# Reading a nanobody interface with an XkdX family protein

The starting design is a 120-residue nanobody (VHH) directed at an XkdX family protein from Clostridium perfringens. The model cannot place it on the target with confidence, so none of its residues begins with a reliable contact. All structures and outcomes here come from computation, and none has been measured by experiment.

Target sequence: MAYELCKFQIQGGNYNKKEMEENLILFKMTNQLTSQQYLELYNMINPVVIAQPKVEESNVVVTPTETKVIEPQA

Starting nanobody: EVQLLESGGGEVQPGGSLRLSCAASGFTLSNYFMSWYRQAPGKQREWVSVIGRYGLTIYAESVKGRFTISRDNAKNTLYLQMSSLRAEDTAVYYCAREDYEDAGNYWASWGQGTLVTVKP

Backbone model:
Amino acid sequence: MAYELCKFQIQGGNYNKKEMEENLILFKMTNQLTSQQYLELYNMINPVVIAQPKVEESNVVVTPTETKVIEPQA
Amino acid sequence: EVQLLESGGGEVQPGGSLRLSCAASGFTLSNYFMSWYRQAPGKQREWVSVIGRYGLTIYAESVKGRFTISRDNAKNTLYLQMSSLRAEDTAVYYCAREDYEDAGNYWASWGQGTLVTVKP
């Protein structure tokens, strides 16, 4: 199952981050992950840093780009 | 300028095979998600298969085990090998390059399509 395989690879640390993010998008697009499962796995590899509020002056514009590649119509 | 040119369609008997080709120009095919879609008469265009930039291939359930997406990066060409064809596979098949923008917007660049007719 895509969810359990991806989760196992992420928890074990044996993955390339960019490749995993792309694979998660492809699995969500093809209905092999639910939206909830996609968000869970995405957040495991892109955890929300509970940063001090001061970080906003450095404008943490980092990387929603992988969500942009998700949505080919199925 | 992005161009996609599909070829290989035609008439085929049930159980037959065809290989569709999509020659890409104006971009490097392996840098994008590449997809096949199809549109049967009177129906909405539906997704058939996708190949990711790292080579992962995924198929719609209706074609799984019968169709194979692949690419030849040296020829900048995408393929769809179709086998065990059925009447319900009759459609215009489109090659697509998937483009994604910030904020979740996306769009696809399409070819003009190639007609596959499976005779009853």

Residues are numbered sequentially along each chain, without an antibody numbering scheme. Each mutant is made from and compared with the best design so far, called the reference. Replacements are always in the nanobody, whose three binding loops are CDR1, CDR2 and CDR3.

## The acidic pair in CDR3

D102Y exchanges a small acid, with no established target partner, for a large aromatic residue. With this replacement, the complex is predicted to hold about as well as before, and the reference stays. Y102 only grazes target Y38, probably too lightly to matter.

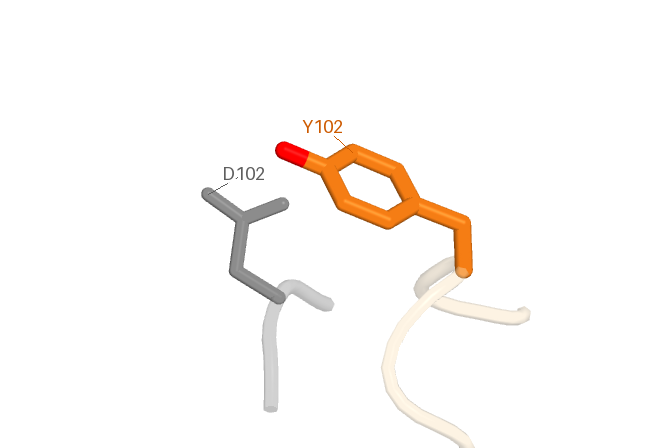
D102Y, with the old binder laid onto the new pose, the old side chain gray and the new one orange; target residues, blue in close-ups, are too distant to be drawn. Throughout, dashed lines are the polar contacts of just the one model drawn; some don't hold up in repeat predictions, and the text doesn't count them.

E101D keeps the charge of the neighboring acid, also without a known partner, but shortens it by one carbon. From what the model says, this likely has no effect on binding. D101 brushes target I25 and Y38, neither of which offers it a positive charge.

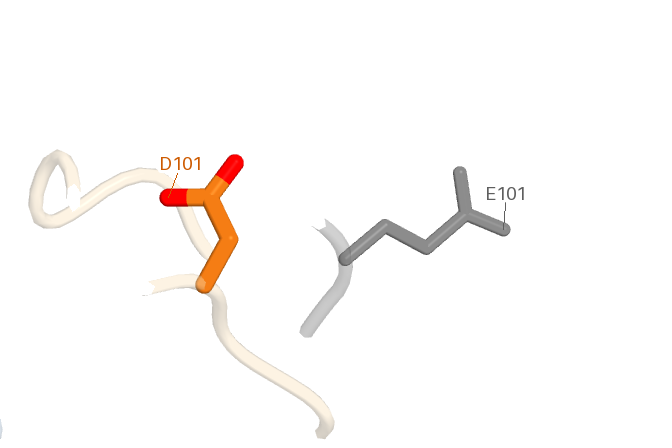
E101D, with the old binder laid onto the new pose and no target residue near enough to draw.

## Positions 56 and 54 in CDR2

L56N puts a polar amide in place of a leucine whose contacts are unresolved. Its predicted affinity is diminished versus the reference. The mutant has no dependable pose either, so a need for nonpolar surface here is only an inference.

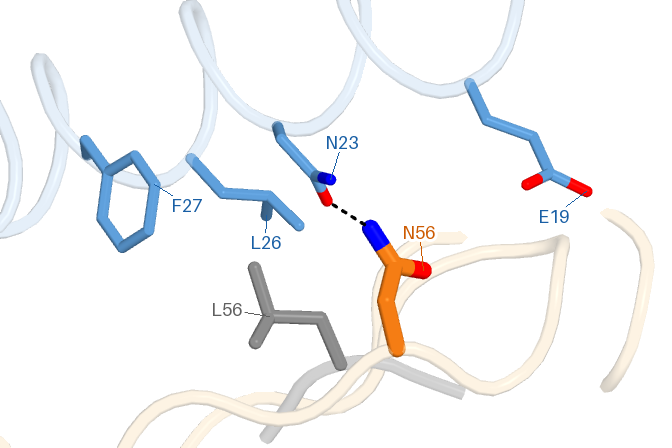
L56N with target E19, N23, L26 and F27.

L56P replaces the same leucine with proline. Owing to this replacement, the modelled complex weakens, and its placement remains uncertain. Proline has less reach and restricts the backbone; like asparagine, it may fail to supply leucine's projecting hydrophobic surface.

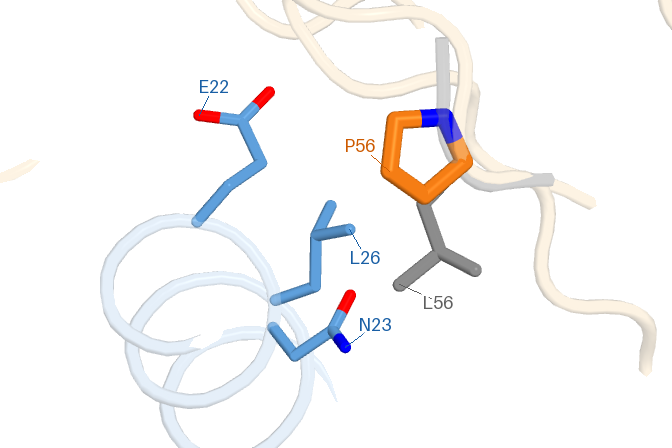
L56P with target E22, N23 and L26, the old binder laid onto the new pose.

Y54S removes an aromatic ring with no assigned contacts while keeping a hydroxyl. According to the model, it likely diminishes binding. No reliable pose shows why, but a hydroxyl on a short side chain appears to be a poor substitute for tyrosine.

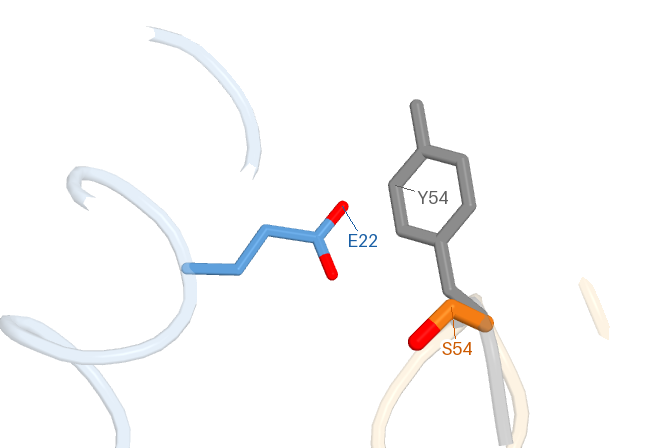
Y54S with target E22, the old binder laid onto the new pose.

Y54F does the converse, keeping the ring and dropping the hydroxyl. Predicted affinity is retained from the reference, which stays unchanged. The pose is still unsettled, but the comparison with serine suggests that the ring is the useful part of this tyrosine.

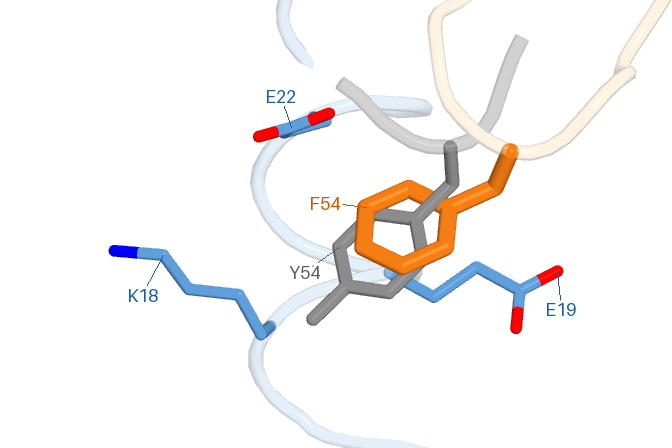
Y54F with target K18, E19 and E22.

Y54R trades the tyrosine for a long, flexible, positively charged side chain. As a result, the complex is expected to weaken. There are no trustworthy contacts to inspect, though size alone seems unable to stand in for an aromatic ring.

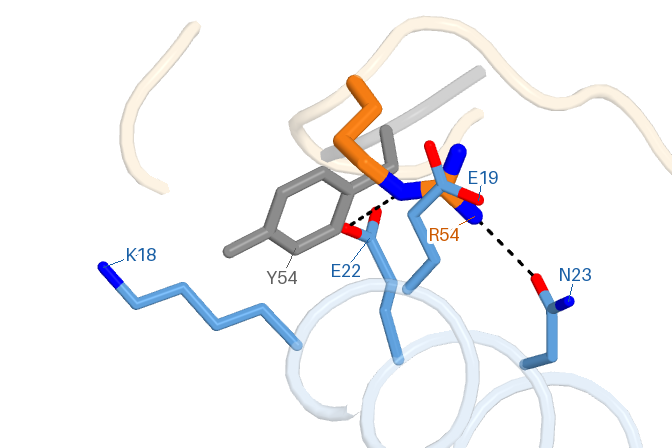
Y54R with target K18, E19, E22 and N23.

Y54G removes the side chain altogether. From what the model says, this likely diminishes binding, again without a defined pose. Of the four replacements, only phenylalanine matches tyrosine, which points to a preference for a flat aromatic surface at position 54.

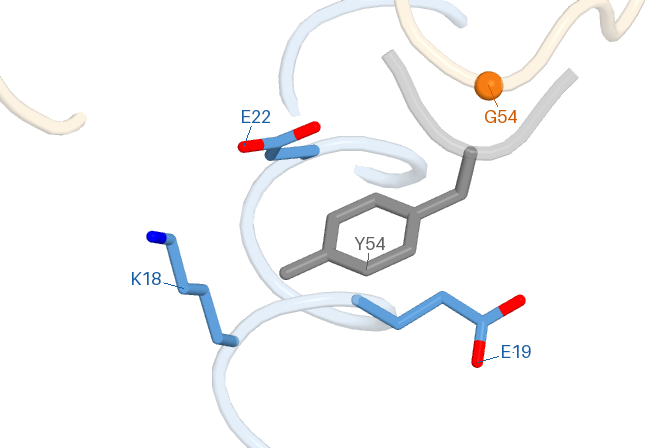
Y54G with target K18, E19 and E22.

## Side chains across the three loops

Y100I, in CDR3, changes a tyrosine of uncertain contacts to a branched aliphatic residue. Computed affinity stays about level with the reference, so Y100 remains. I100 rests against target I25, a chemically compatible pairing that may simply make up for whatever the ring provides.

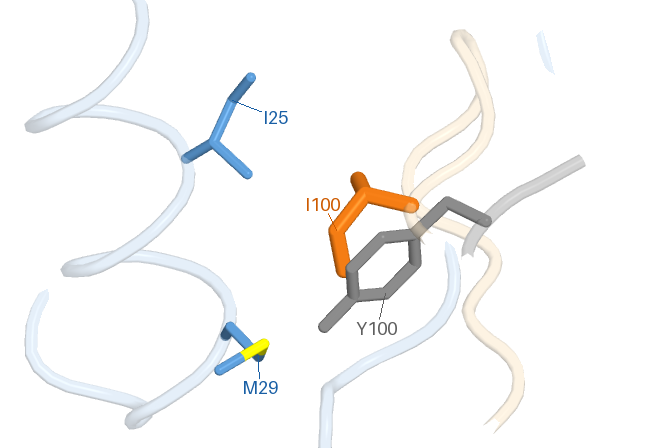
Y100I with target I25 and M29, the old binder laid onto the new pose.

V50F enlarges a small hydrophobic residue at the base of CDR2, where no contact is yet established. Owing to the replacement, the predicted complex weakens. The pose is unresolved; one possibility is that the ring crowds neighboring side chains.

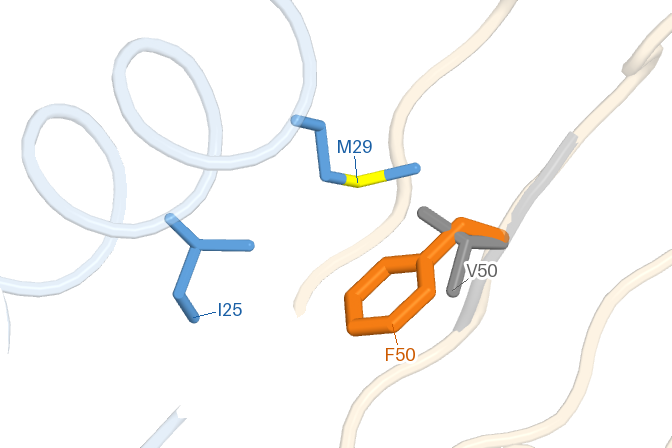
V50F with target I25 and M29, the old binder laid onto the new pose.

F33Y adds a hydroxyl to a CDR1 ring whose partners are unknown. The model suggests that this likely leaves binding unchanged. The nanobody still finds no definite placement, so nothing indicates that the hydroxyl gains a partner.

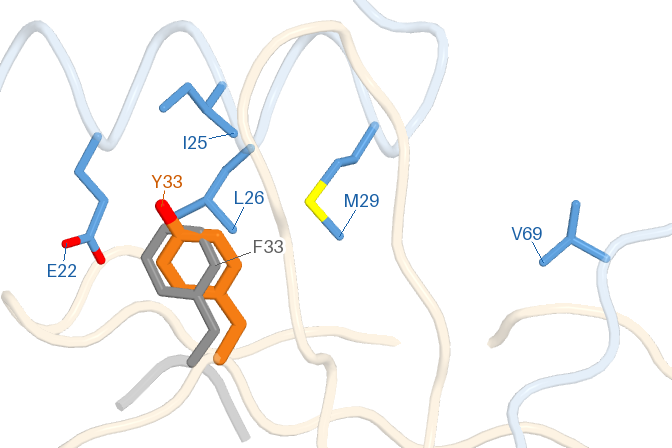
F33Y with target E22, I25, L26, M29 and V69.

Y100V returns to the CDR3 tyrosine with a side chain smaller than isoleucine. Predicted affinity is retained, with no secure pose. Taken with Y100I, this suggests that the ring contributes little that is distinctive in this reference.

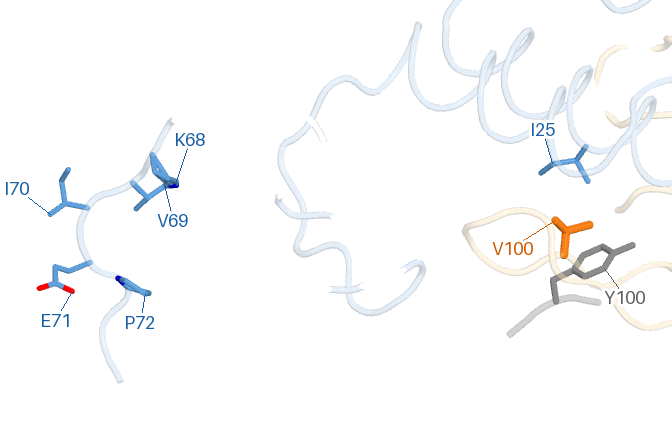
Y100V with target I25 and the stretch from K68 to P72.

R53H replaces a CDR2 arginine, so far without a defined partner, with a shorter and mostly neutral residue. With this change, the modelled complex holds much as before. Its geometry remains doubtful, so the tie says little about the value of charge in a well-seated binder.

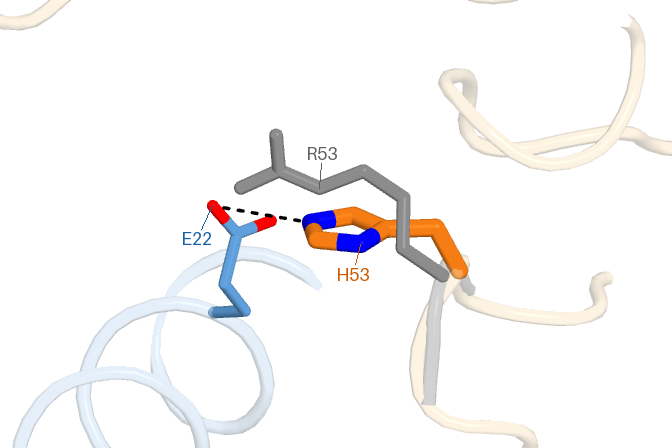
R53H with target E22.

I58Q makes a hydrophobic CDR2 position polar; the isoleucine's contacts are likewise undetermined. By the model's account, it likely diminishes binding. No firm pose explains the result, although lost nonpolar surface is a plausible cause. The starting design is still the reference.

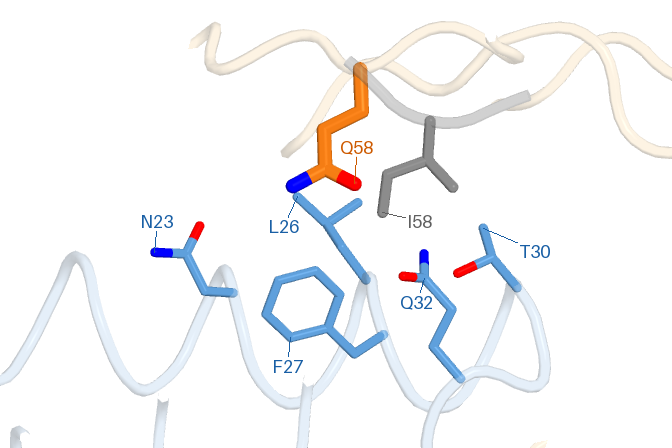
I58Q with target N23, L26, F27, T30 and Q32.

## Positions 104 and 98 in CDR3

G104D adds a short acidic side chain where glycine has none and no contact can be assigned. Predicted affinity is greatly improved over the reference. The nanobody now has a defined pose, in which D104 forms a salt bridge with target K28. This pairing of opposite charges probably helps fix the loop on the target, and losing glycine's flexibility may also contribute. The mutant becomes the reference.

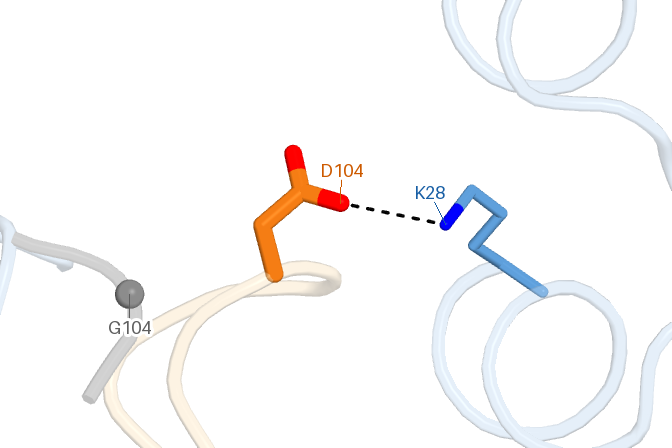
G104D with target K28, the old binder laid onto the new pose.

E98I, made with D104 in place, substitutes isoleucine for a glutamate that lies against target M29. Owing to this replacement, the complex is predicted to strengthen. I98 itself makes no persistent target contact, but nanobody Y100 now settles against M29. The gain may come from that new packing and from removing a charge beside a hydrophobic side chain, since shielding an unpaired carboxylate from water is costly. E98I is carried forward with G104D.

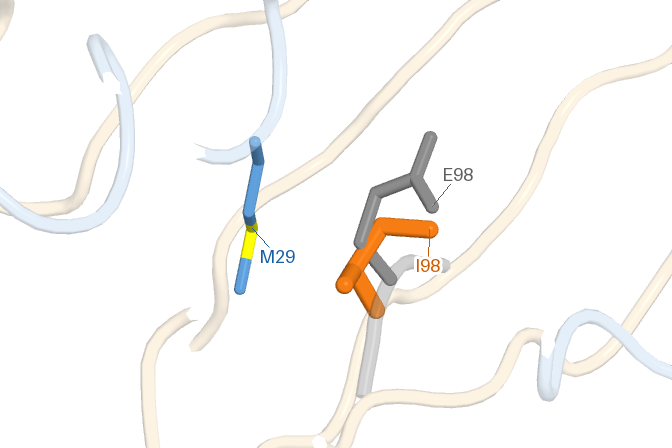
E98I with target M29.

## CDR2 and CDR1 along the target helix

R53K shortens an arginine that forms a salt bridge with target E22 and also sits near the like charge of target K18. From what the model says, it likely has no effect on binding. K53 keeps the salt bridge and lies against E22, and the close approach to K18 is gone. Either positive side chain seems able to serve E22, and the reference keeps arginine.

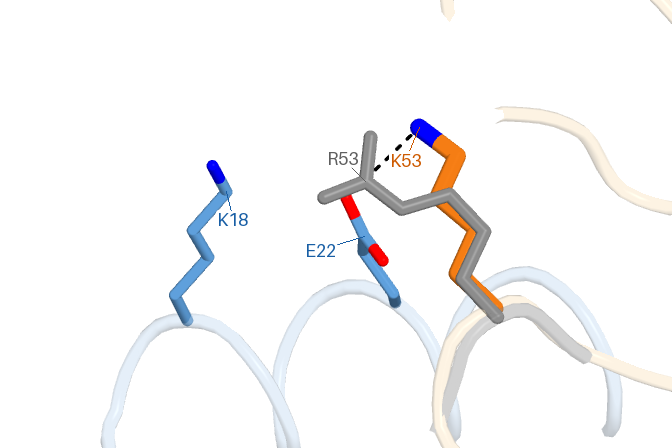
R53K with target K18 and E22.

L56Q places an amide where leucine, in the current pose, nestles against target N23, L26 and F27. Predicted affinity is sharply diminished versus the reference. Q56 makes a hydrogen bond to N23 and still touches L26, but the F27 contact disappears, the pose shifts, and nanobody I58 loses its contact with target Q32. The hydrogen bond apparently cannot repay the lost packing. This agrees with the asparagine and proline mutants, and L56 stays.

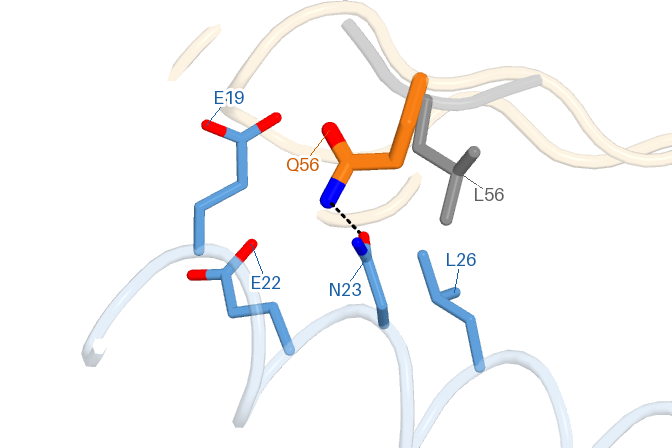
L56Q with target E19, E22, N23 and L26, the old binder laid onto the new pose.

F33P puts a compact, rigid proline in CDR1, replacing a ring that contacts target E22, I25, L26 and M29. Owing to this replacement, the modelled complex strengthens, and the mutant becomes the reference. P33 touches only L26, but the pose shifts and other nanobody residues engage. R53 gains a backbone hydrogen bond to target E22, Y100 also gains a hydrogen bond to E22, and I98 reaches target M29, while V50 loses contact with target L26.

A reasonable inference is that removing the bulky ring, which F33Y preserves, lets the other loops seat more favorably. Proline's effect on the backbone could matter too. A residue with many contacts is therefore not necessarily the best one for its position.

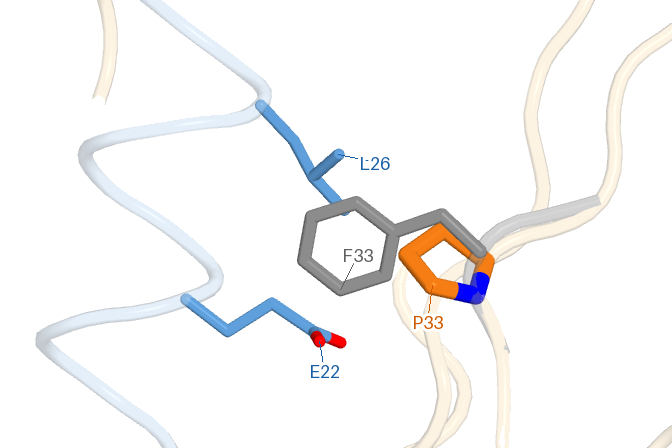
F33P with target E22 and L26, the old binder laid onto the new pose.

## The interface as a whole

The best design of the series combines G104D, E98I and F33P. It ranks far above the start in predicted binding, and its interface is modelled with confidence.

Final nanobody: EVQLLESGGGEVQPGGSLRLSCAASGFTLSNYPMSWYRQAPGKQREWVSVIGRYGLTIYAESVKGRFTISRDNAKNTLYLQMSSLRAEDTAVYYCARIDYEDADNYWASWGQGTLVTVKP

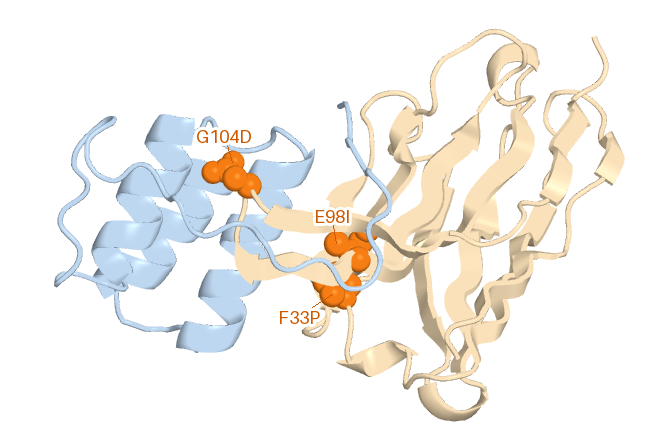
The whole final complex, with the target pale blue, the binder pale orange and the side chains that differ from the start shown as orange spheres.

The predictions favor a binder that covers a mostly helical hydrophobic patch, formed by target I25, L26, F27 and M29, and pairs with the charges beside it. A short acid at nanobody position 104 meets target K28 and brings the largest predicted gain. Arginine or lysine at position 53 meets target E22.

Over the patch, the model favors nonpolar side chains. Nanobody L56 and I58 share target L26 and F27, with I58 extending to T30 and Q32. Nanobody I98, Y100 and Y106 gather around target M29, and Y100 also reaches I25 and E22. Position 54 appears to need an aromatic ring, which lies along target K18, E19 and E22. Framework W47 touches target T30, and nanobody A103 fits against target I25, K28 and Y38, although no mutant tests these two positions or Y106.

The predictions argue against polar residues at 56 and 58, proline at 56, loss of the ring at 54, a bulky ring at 50 and an acid at 98. Several of these lessons come only from mutants with uncertain poses, so their structural reasons remain tentative. At position 33, with D104 and I98 in place, the predictions favor compact proline over phenylalanine, probably because it leaves room for the neighboring loops to meet the helix.